# Reading a nanobody interface on a DUF192 protein

Our target is a DUF192 domain-containing protein from an Actinomycetes bacterium. Its site combines a helical stretch, a set of strands rich in aromatic residues, and neighboring loops.

The target sequence: MRRMALVGLVVLALAACANGGEPIHGAAGNRILVRIRTAGGTIELQDLQVARTSEAQAHGLMGRTSLPPDGGMAFVFDQETTAAFWMKDTLIPLSILFWQGDGRIIDILDMRPCREDPCPVYRASAPYVGAIEMSRGAFERLGVEVGDTLEYRLLSE

The starting binder, a 126-residue nanobody: EVQLQASGGGLVQAGGSLRLSCAASGRLSPFSVEAWFRQAPGKEREFVTAIPLLGGSTSYTDSVKGRFTISRDNAKNTVYLEMNSLKPEDTAVYYCATFSVVGLITEFRPSYFLYWGQGTQVTVSS

Predicted starting complex, target first:
Amino acid sequence: MRRMALVGLVVLALAACANGGEPIHGAAGNRILVRIRTAGGTIELQDLQVARTSEAQAHGLMGRTSLPPDGGMAFVFDQETTAAFWMKDTLIPLSILFWQGDGRIIDILDMRPCREDPCPVYRASAPYVGAIEMSRGAFERLGVEVGDTLEYRLLSE
Amino acid sequence: EVQLQASGGGLVQAGGSLRLSCAASGRLSPFSVEAWFRQAPGKEREFVTAIPLLGGSTSYTDSVKGRFTISRDNAKNTVYLEMNSLKPEDTAVYYCATFSVVGLITEFRPSYFLYWGQGTQVTVSS
């Protein structure tokens, strides 16, 4: 039995939308629109989930066996954080990017699935305000690199 | 930046009780986990107990279950360890530590923790 990804509420810009009509368990989700300016042009990501609550963000993508090619989860925090990401019970290989308050992407890391202890934690090189998890290889395919600029808008339906 | 100050250690006879405190200065995120570790002479630092700030379950190593209780006073930004029915094997330097993590963490390794308090000695005489 498969659970839908959890979506949380985090607003770091003056985004107006805190609500979403998501039918998935464990979340009253907003949708998120992400734009990344890369050397190759602007990338738009419209299929990311966002967890509305801190509990939903903690669950993340645990238990998922697949993601859409441009799908994943965005984590937007109320304030700057050093929180690490723990991959226990995440079943697919992921990549994560981290961005700072000016939108600059500071790290992109590959993360391995982990079912058996010990499971590593993954950290950004500096405090950050948001993160996006996608399937491993997705950022490379999209041409997203460290130093690119990210903006986002939380959407309500 | 978080600074932690542990206190409350001392010498106690077996069967006795102590209460340790760990006061944090600085802001803890909702994803913070606070924990106690201990290190006996010549041994590796070992996990004792943890409490996530967001709620969720407290965790205890098996040898202290039913005897130790972790709790948090959010207003004082302080974590407590109530230690009852103390045994000589509980003799150690006790350290409080914290880090922040996204994930439903159930394993607490010393290498996860970014901020550490000074140790406080607990000695249990037979």

Numbering is sequential along each chain, with no antibody scheme. All the structures and binding changes here are computed, and none is confirmed by measurement. We compare each variant with the parent, meaning the best design so far.

## CDR3 along the strands

At the start, the binder's S100 and V102 pair with the target's A84 and W86 through backbone hydrogen bonds.

We begin with I105P and Y112F. The binder's I105 rests on the target's W86, while Y112 lies against V121 and hydrogen-bonds to the C119 backbone and, through its own backbone, to R123. Here is the predicted call: binding is up, and this becomes the parent.

P105 keeps the W86 contact, and F112 gives up the C119 bond but reaches W86. The binder's R109 now bonds to C119, and its T106 to the target's K88. Better cover for the tryptophan may explain the gain.

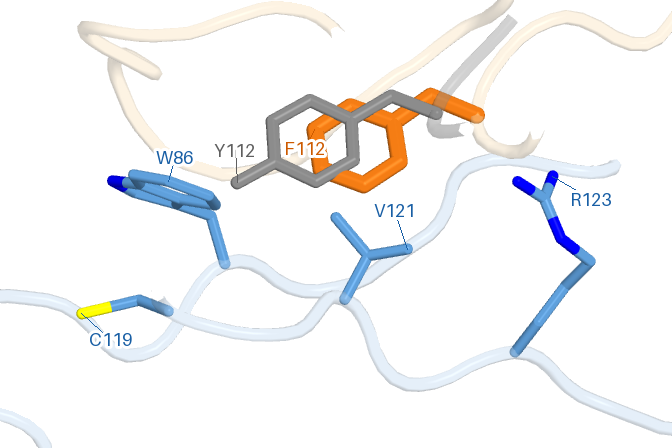
Y112F beside the target's W86, C119, V121 and R123, with the old side chain gray, the new one orange and target residues blue. The close-ups each come from a single predicted structure, whose polar contacts are dashed; the discussion ignores those that don't recur across predictions.

Next come V101M, L104I and F112E. V101 only grazes the target's A83, A84 and W86, L104 sits on A58, and F112 covers W86 and V121. The modeled complex suggests a much looser hold, so we keep the parent.

M101 reaches A84, W86 and V121, but I104 only brushes the target and E112 leaves W86. The binder's V102 loses its backbone bond to W86, and R109 its bond to C119. Disturbed strand pairing and a charge on a nonpolar patch are both plausible causes.

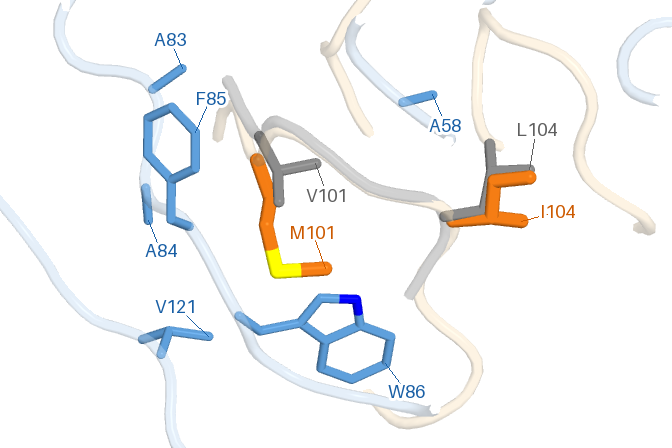
V101M and L104I near the target's A58, A84, W86 and V121.

Now take F31G, S100N and V101I. F31, in CDR1, contacts the target's S54, Q57 and F77. S100 lies on A83 and pairs with A84, and V101 is the light contact beside it. The predicted effect on binding is strongly unfavorable, and the parent stays.

This variant has no reliable modeled placement, so we cannot read its contacts. Removing a ring while enlarging residues in the paired strand may simply be too disruptive.

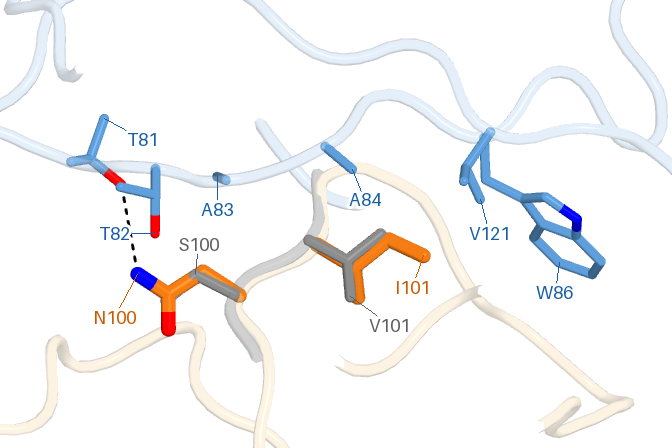
S100N and V101I with the target's A83, A84 and W86.

## The rim and the aromatic patch

Y115N replaces a binder tyrosine that just skims the target's T82. The thing to know is that it leaves the predicted interaction about where it was, and we do not carry it forward. N115 makes no lasting contact, which suggests that this rim position contributes little.

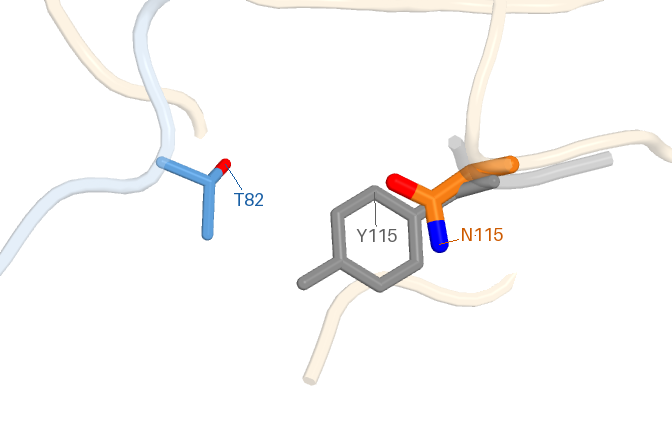
Y115N near the target's T82.

The next variant pairs L54V with V102Y. L54, in CDR2, touches the target's S54, and V102 nestles among F75, F77 and F85. When we look at this one, the prediction is sharply reduced binding, so the parent stands.

V54 falls out of contact. Y102 keeps the backbone pairing and reaches Q57 and A83 but loses F75, while the binder's F31 comes off Q57 and F77. The tyrosine probably crowds its neighbor out, although the shorter residue at 54 may share the blame.

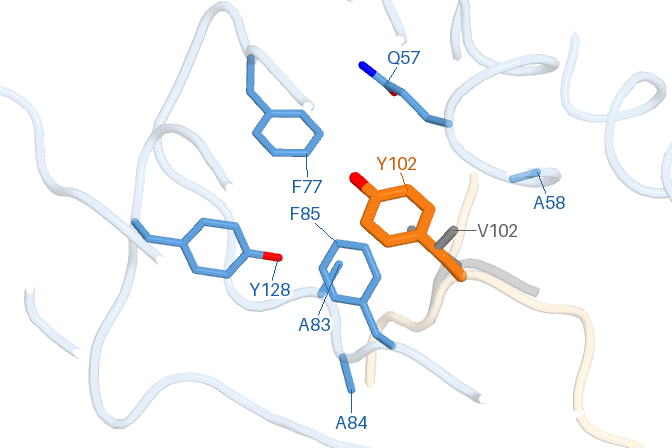
V102Y among the target's Q57, F77, A83 and F85, with the old binder laid onto the new pose.

Then we have V101I with L114Y. V101 sits lightly by the strand, and L114 leans on the target's T82 and R123. The check on predicted affinity comes back down, and again we keep the parent.

I101 presses on W86, and Y114 hydrogen-bonds to R123 but leaves T82. These contacts do not clearly explain the loss, though an exposed hydrogen bond often earns little, since water offers the same thing.

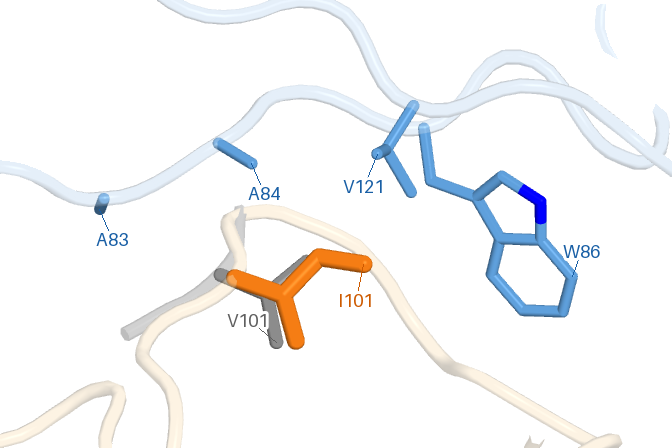
V101I beside the target's A83, A84, W86 and V121.

## CDR1 and the loop around C119

Consider F31E with L114V. The binder's F31 spans S54, Q57 and F77, and L114 lies on T82 and R123. The computed call is that binding is flat, so neither change is kept.

E31 holds on to F77, meets A83 and hydrogen-bonds to T81, while V114 retains only a faint touch on R123. Either both changes are mild or they offset each other.

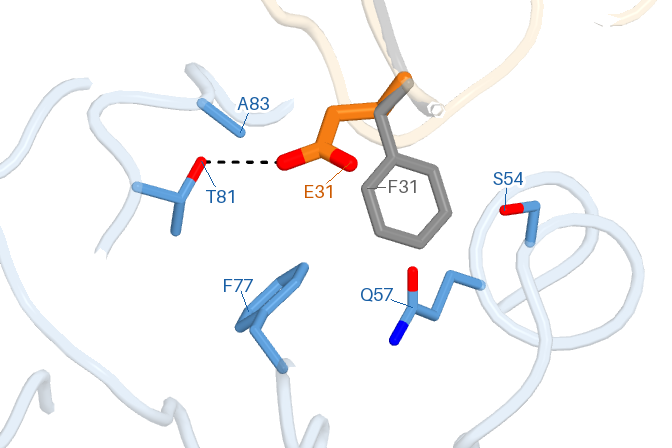
F31E with the target's S54, Q57, F77, T81 and A83.

F112Y, on its own, restores the hydroxyl to the binder ring that covers W86 and V121. The model suggests that this loosens binding, and the parent keeps its phenylalanine.

Y112 bonds to the C119 backbone again but no longer lies on W86, and the binder's R109 loses its own bond to C119. In this setting, the hydroxyl seems to cost ring contact while merely replacing an existing bond.

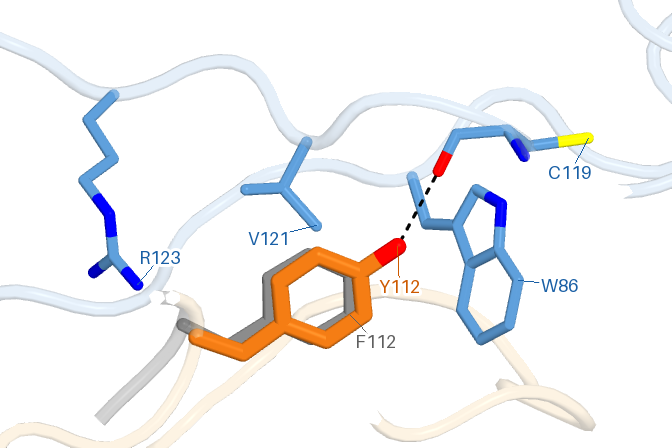
F112Y beside the target's W86, C119, V121 and R123.

F31L is another single change, at the binder residue that touches S54, Q57 and F77. Its computed effect on binding is favorable, and it gives us a new parent.

L31 contacts Q57, A58 and F77. Around it, the binder's P30 meets S54, L104 reaches M62, and G103 forms a backbone hydrogen bond with A58, although V102 loses F77 and T106 loses K88. A smaller, still nonpolar side chain apparently lets both loops settle against the helix.

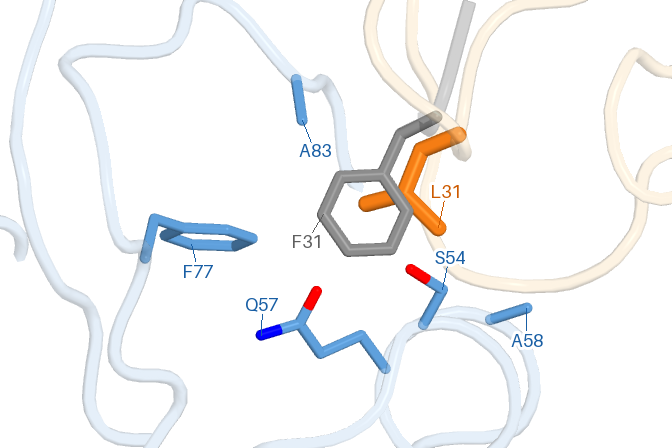
F31L among the target's S54, Q57, A58 and F77.

On this parent we try E107S with F112Y. The binder's E107 touches D117 and P118 and bonds to the C119 backbone, but its negative charge sits close to that of D117. F112 still covers W86 and V121. What to know here is that the predicted interaction hardly moves, so the parent stays.

S107 hydrogen-bonds to D117 and gives up the other contacts. Y112 now lies on W86 and bonds to both W86 and C119, while R109 shifts from C119 to P118. Relief from charge repulsion may be canceled by the lost contacts.

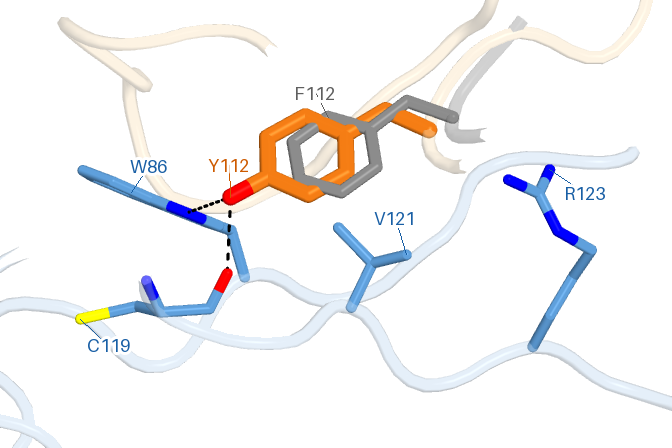
F112Y with the target's W86, C119, V121 and R123.

Now we combine G55N, R109Q and F112Y. G55, in CDR2, has no regular partner, R109 bonds to the C119 backbone, and F112 rests on W86 and V121. This time the prediction is enhanced binding, and all three changes pass into the new parent.

N55 stays off the target, and Q109 only grazes P118. Y112 keeps its ring on W86 and V121 and bonds to W86 and C119. The binder's L54 gains E55, while L31 loses F77 and L104 loses M62. Perhaps glutamine leaves C119 free for the tyrosine, but we cannot credit any one change.

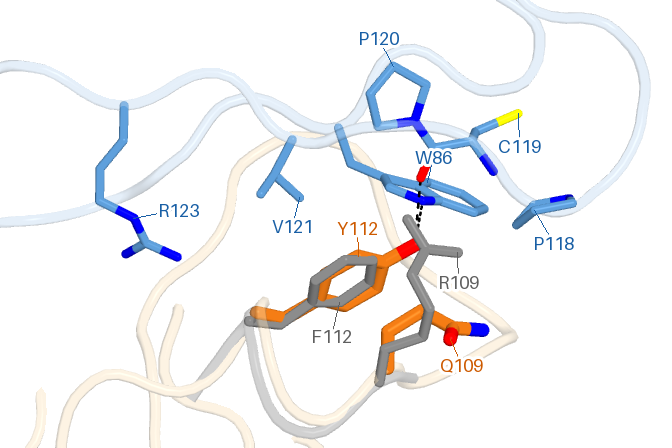
F112Y and R109Q near the target's W86, P118, C119, V121 and R123.

## Facing the helix at A58

L104I alters the branching of the binder residue that sits on the target's A58. The predicted affinity checks out as essentially level, and the parent keeps its leucine.

I104 still contacts A58, while V102 loses Q57. The parent differs now, but this hints that the other changes drove the earlier large loss involving L104I.

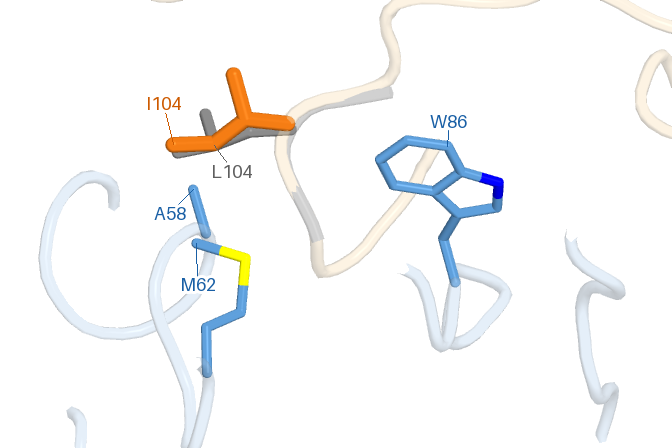
L104I near the target's A58, M62 and W86.

Next are L104Y and S111D, with L104 on A58 and S111 just brushing the target's R123. The predicted call is flat binding, so we leave both behind.

Y104 spreads over A58, H59 and M62, and V102 again loses Q57. D111 remains at the fringe of R123, with no evident salt bridge. The added contact may be too exposed to matter.

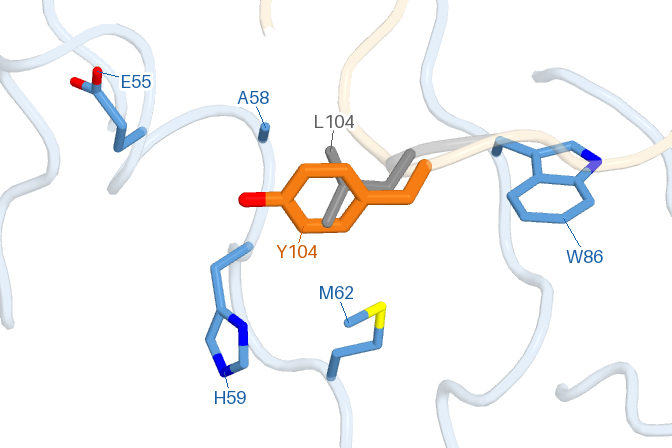
L104Y beside the target's A58, H59 and M62.

Another variant joins N55D to L104Y and S111D. N55 has no stable partner, L104 touches A58, and S111 skims R123. The modeled complex suggests no real change in binding, and the parent holds.

Y104 contacts A58 and M62, D55 stays clear of the target, and D111 hardly meets R123. The new charges probably face mostly water.

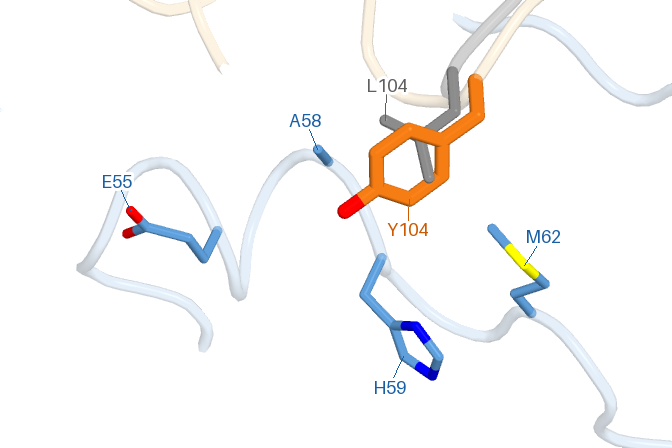
L104Y with the target's E55, A58, H59 and M62.

Now take L31T, L104Y and S111Y. L31 lies along the target's S54, Q57 and A58, L104 is on A58, and S111 is at the edge of R123. The predicted effect on binding is unfavorable, so none is kept.

Y104 covers A58, H59 and M62, and Y111 reaches V121, but T31 retains only S54 and V102 loses Q57. Since L104Y appears in two neutral variants, the lost helix contact at 31 is a likely cause, though S111Y may contribute.

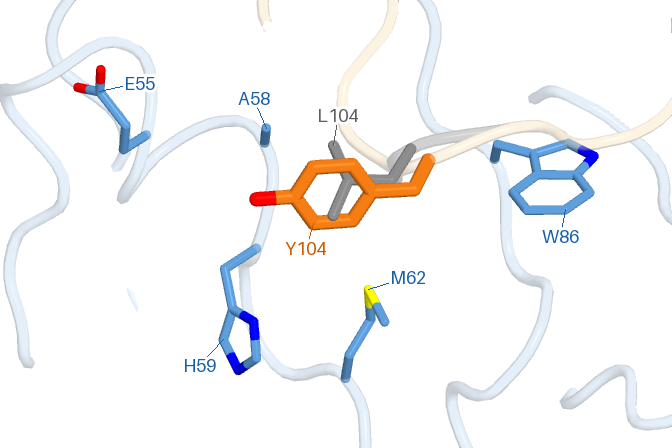
L104Y near the target's A58, H59, M62 and W86.

## What this target wants

The best design carries F31L, G55N, I105P and R109Q, with position 112 back at tyrosine. It is predicted to bind far better than the start, with a confidently modeled interface.

Its sequence: EVQLQASGGGLVQAGGSLRLSCAASGRLSPLSVEAWFRQAPGKEREFVTAIPLLNGSTSYTDSVKGRFTISRDNAKNTVYLEMNSLKPEDTAVYYCATFSVVGLPTEFQPSYFLYWGQGTQVTVSS

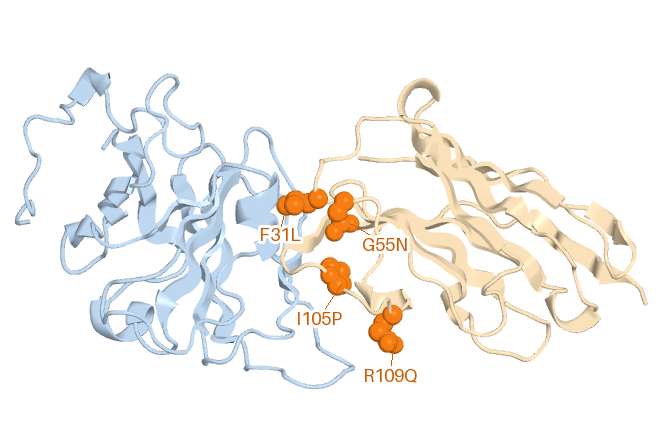
The whole final complex, with the target pale blue, the binder pale orange and side chains that differ from the start as orange spheres.

The predictions favor a CDR3 that pairs backbone to backbone with the target's A84 and W86. They favor compact binder residues here: serine at 100, and valine at 101 and 102, the latter against F75 and F85. Every variant that enlarges these positions fares worse, though always alongside other changes.

Against the helix, they favor leucine at binder position 31, the one gain traced to a single new residue, supported by P30, L54 and the G103 backbone. Position 104 accepts leucine, isoleucine or tyrosine.

Over the target's W86, they favor P105 and an aromatic ring at 112. Phenylalanine does better in the earlier setting, and tyrosine suits the final one, where it hydrogen-bonds without losing ring contact. E107 and L114 hold the flanks.

The things to avoid, on these predictions, are bulk in the paired strand, an acid at 112, and probably glycine or threonine at 31. Extra charge at 55 or 111 brings no predicted gain.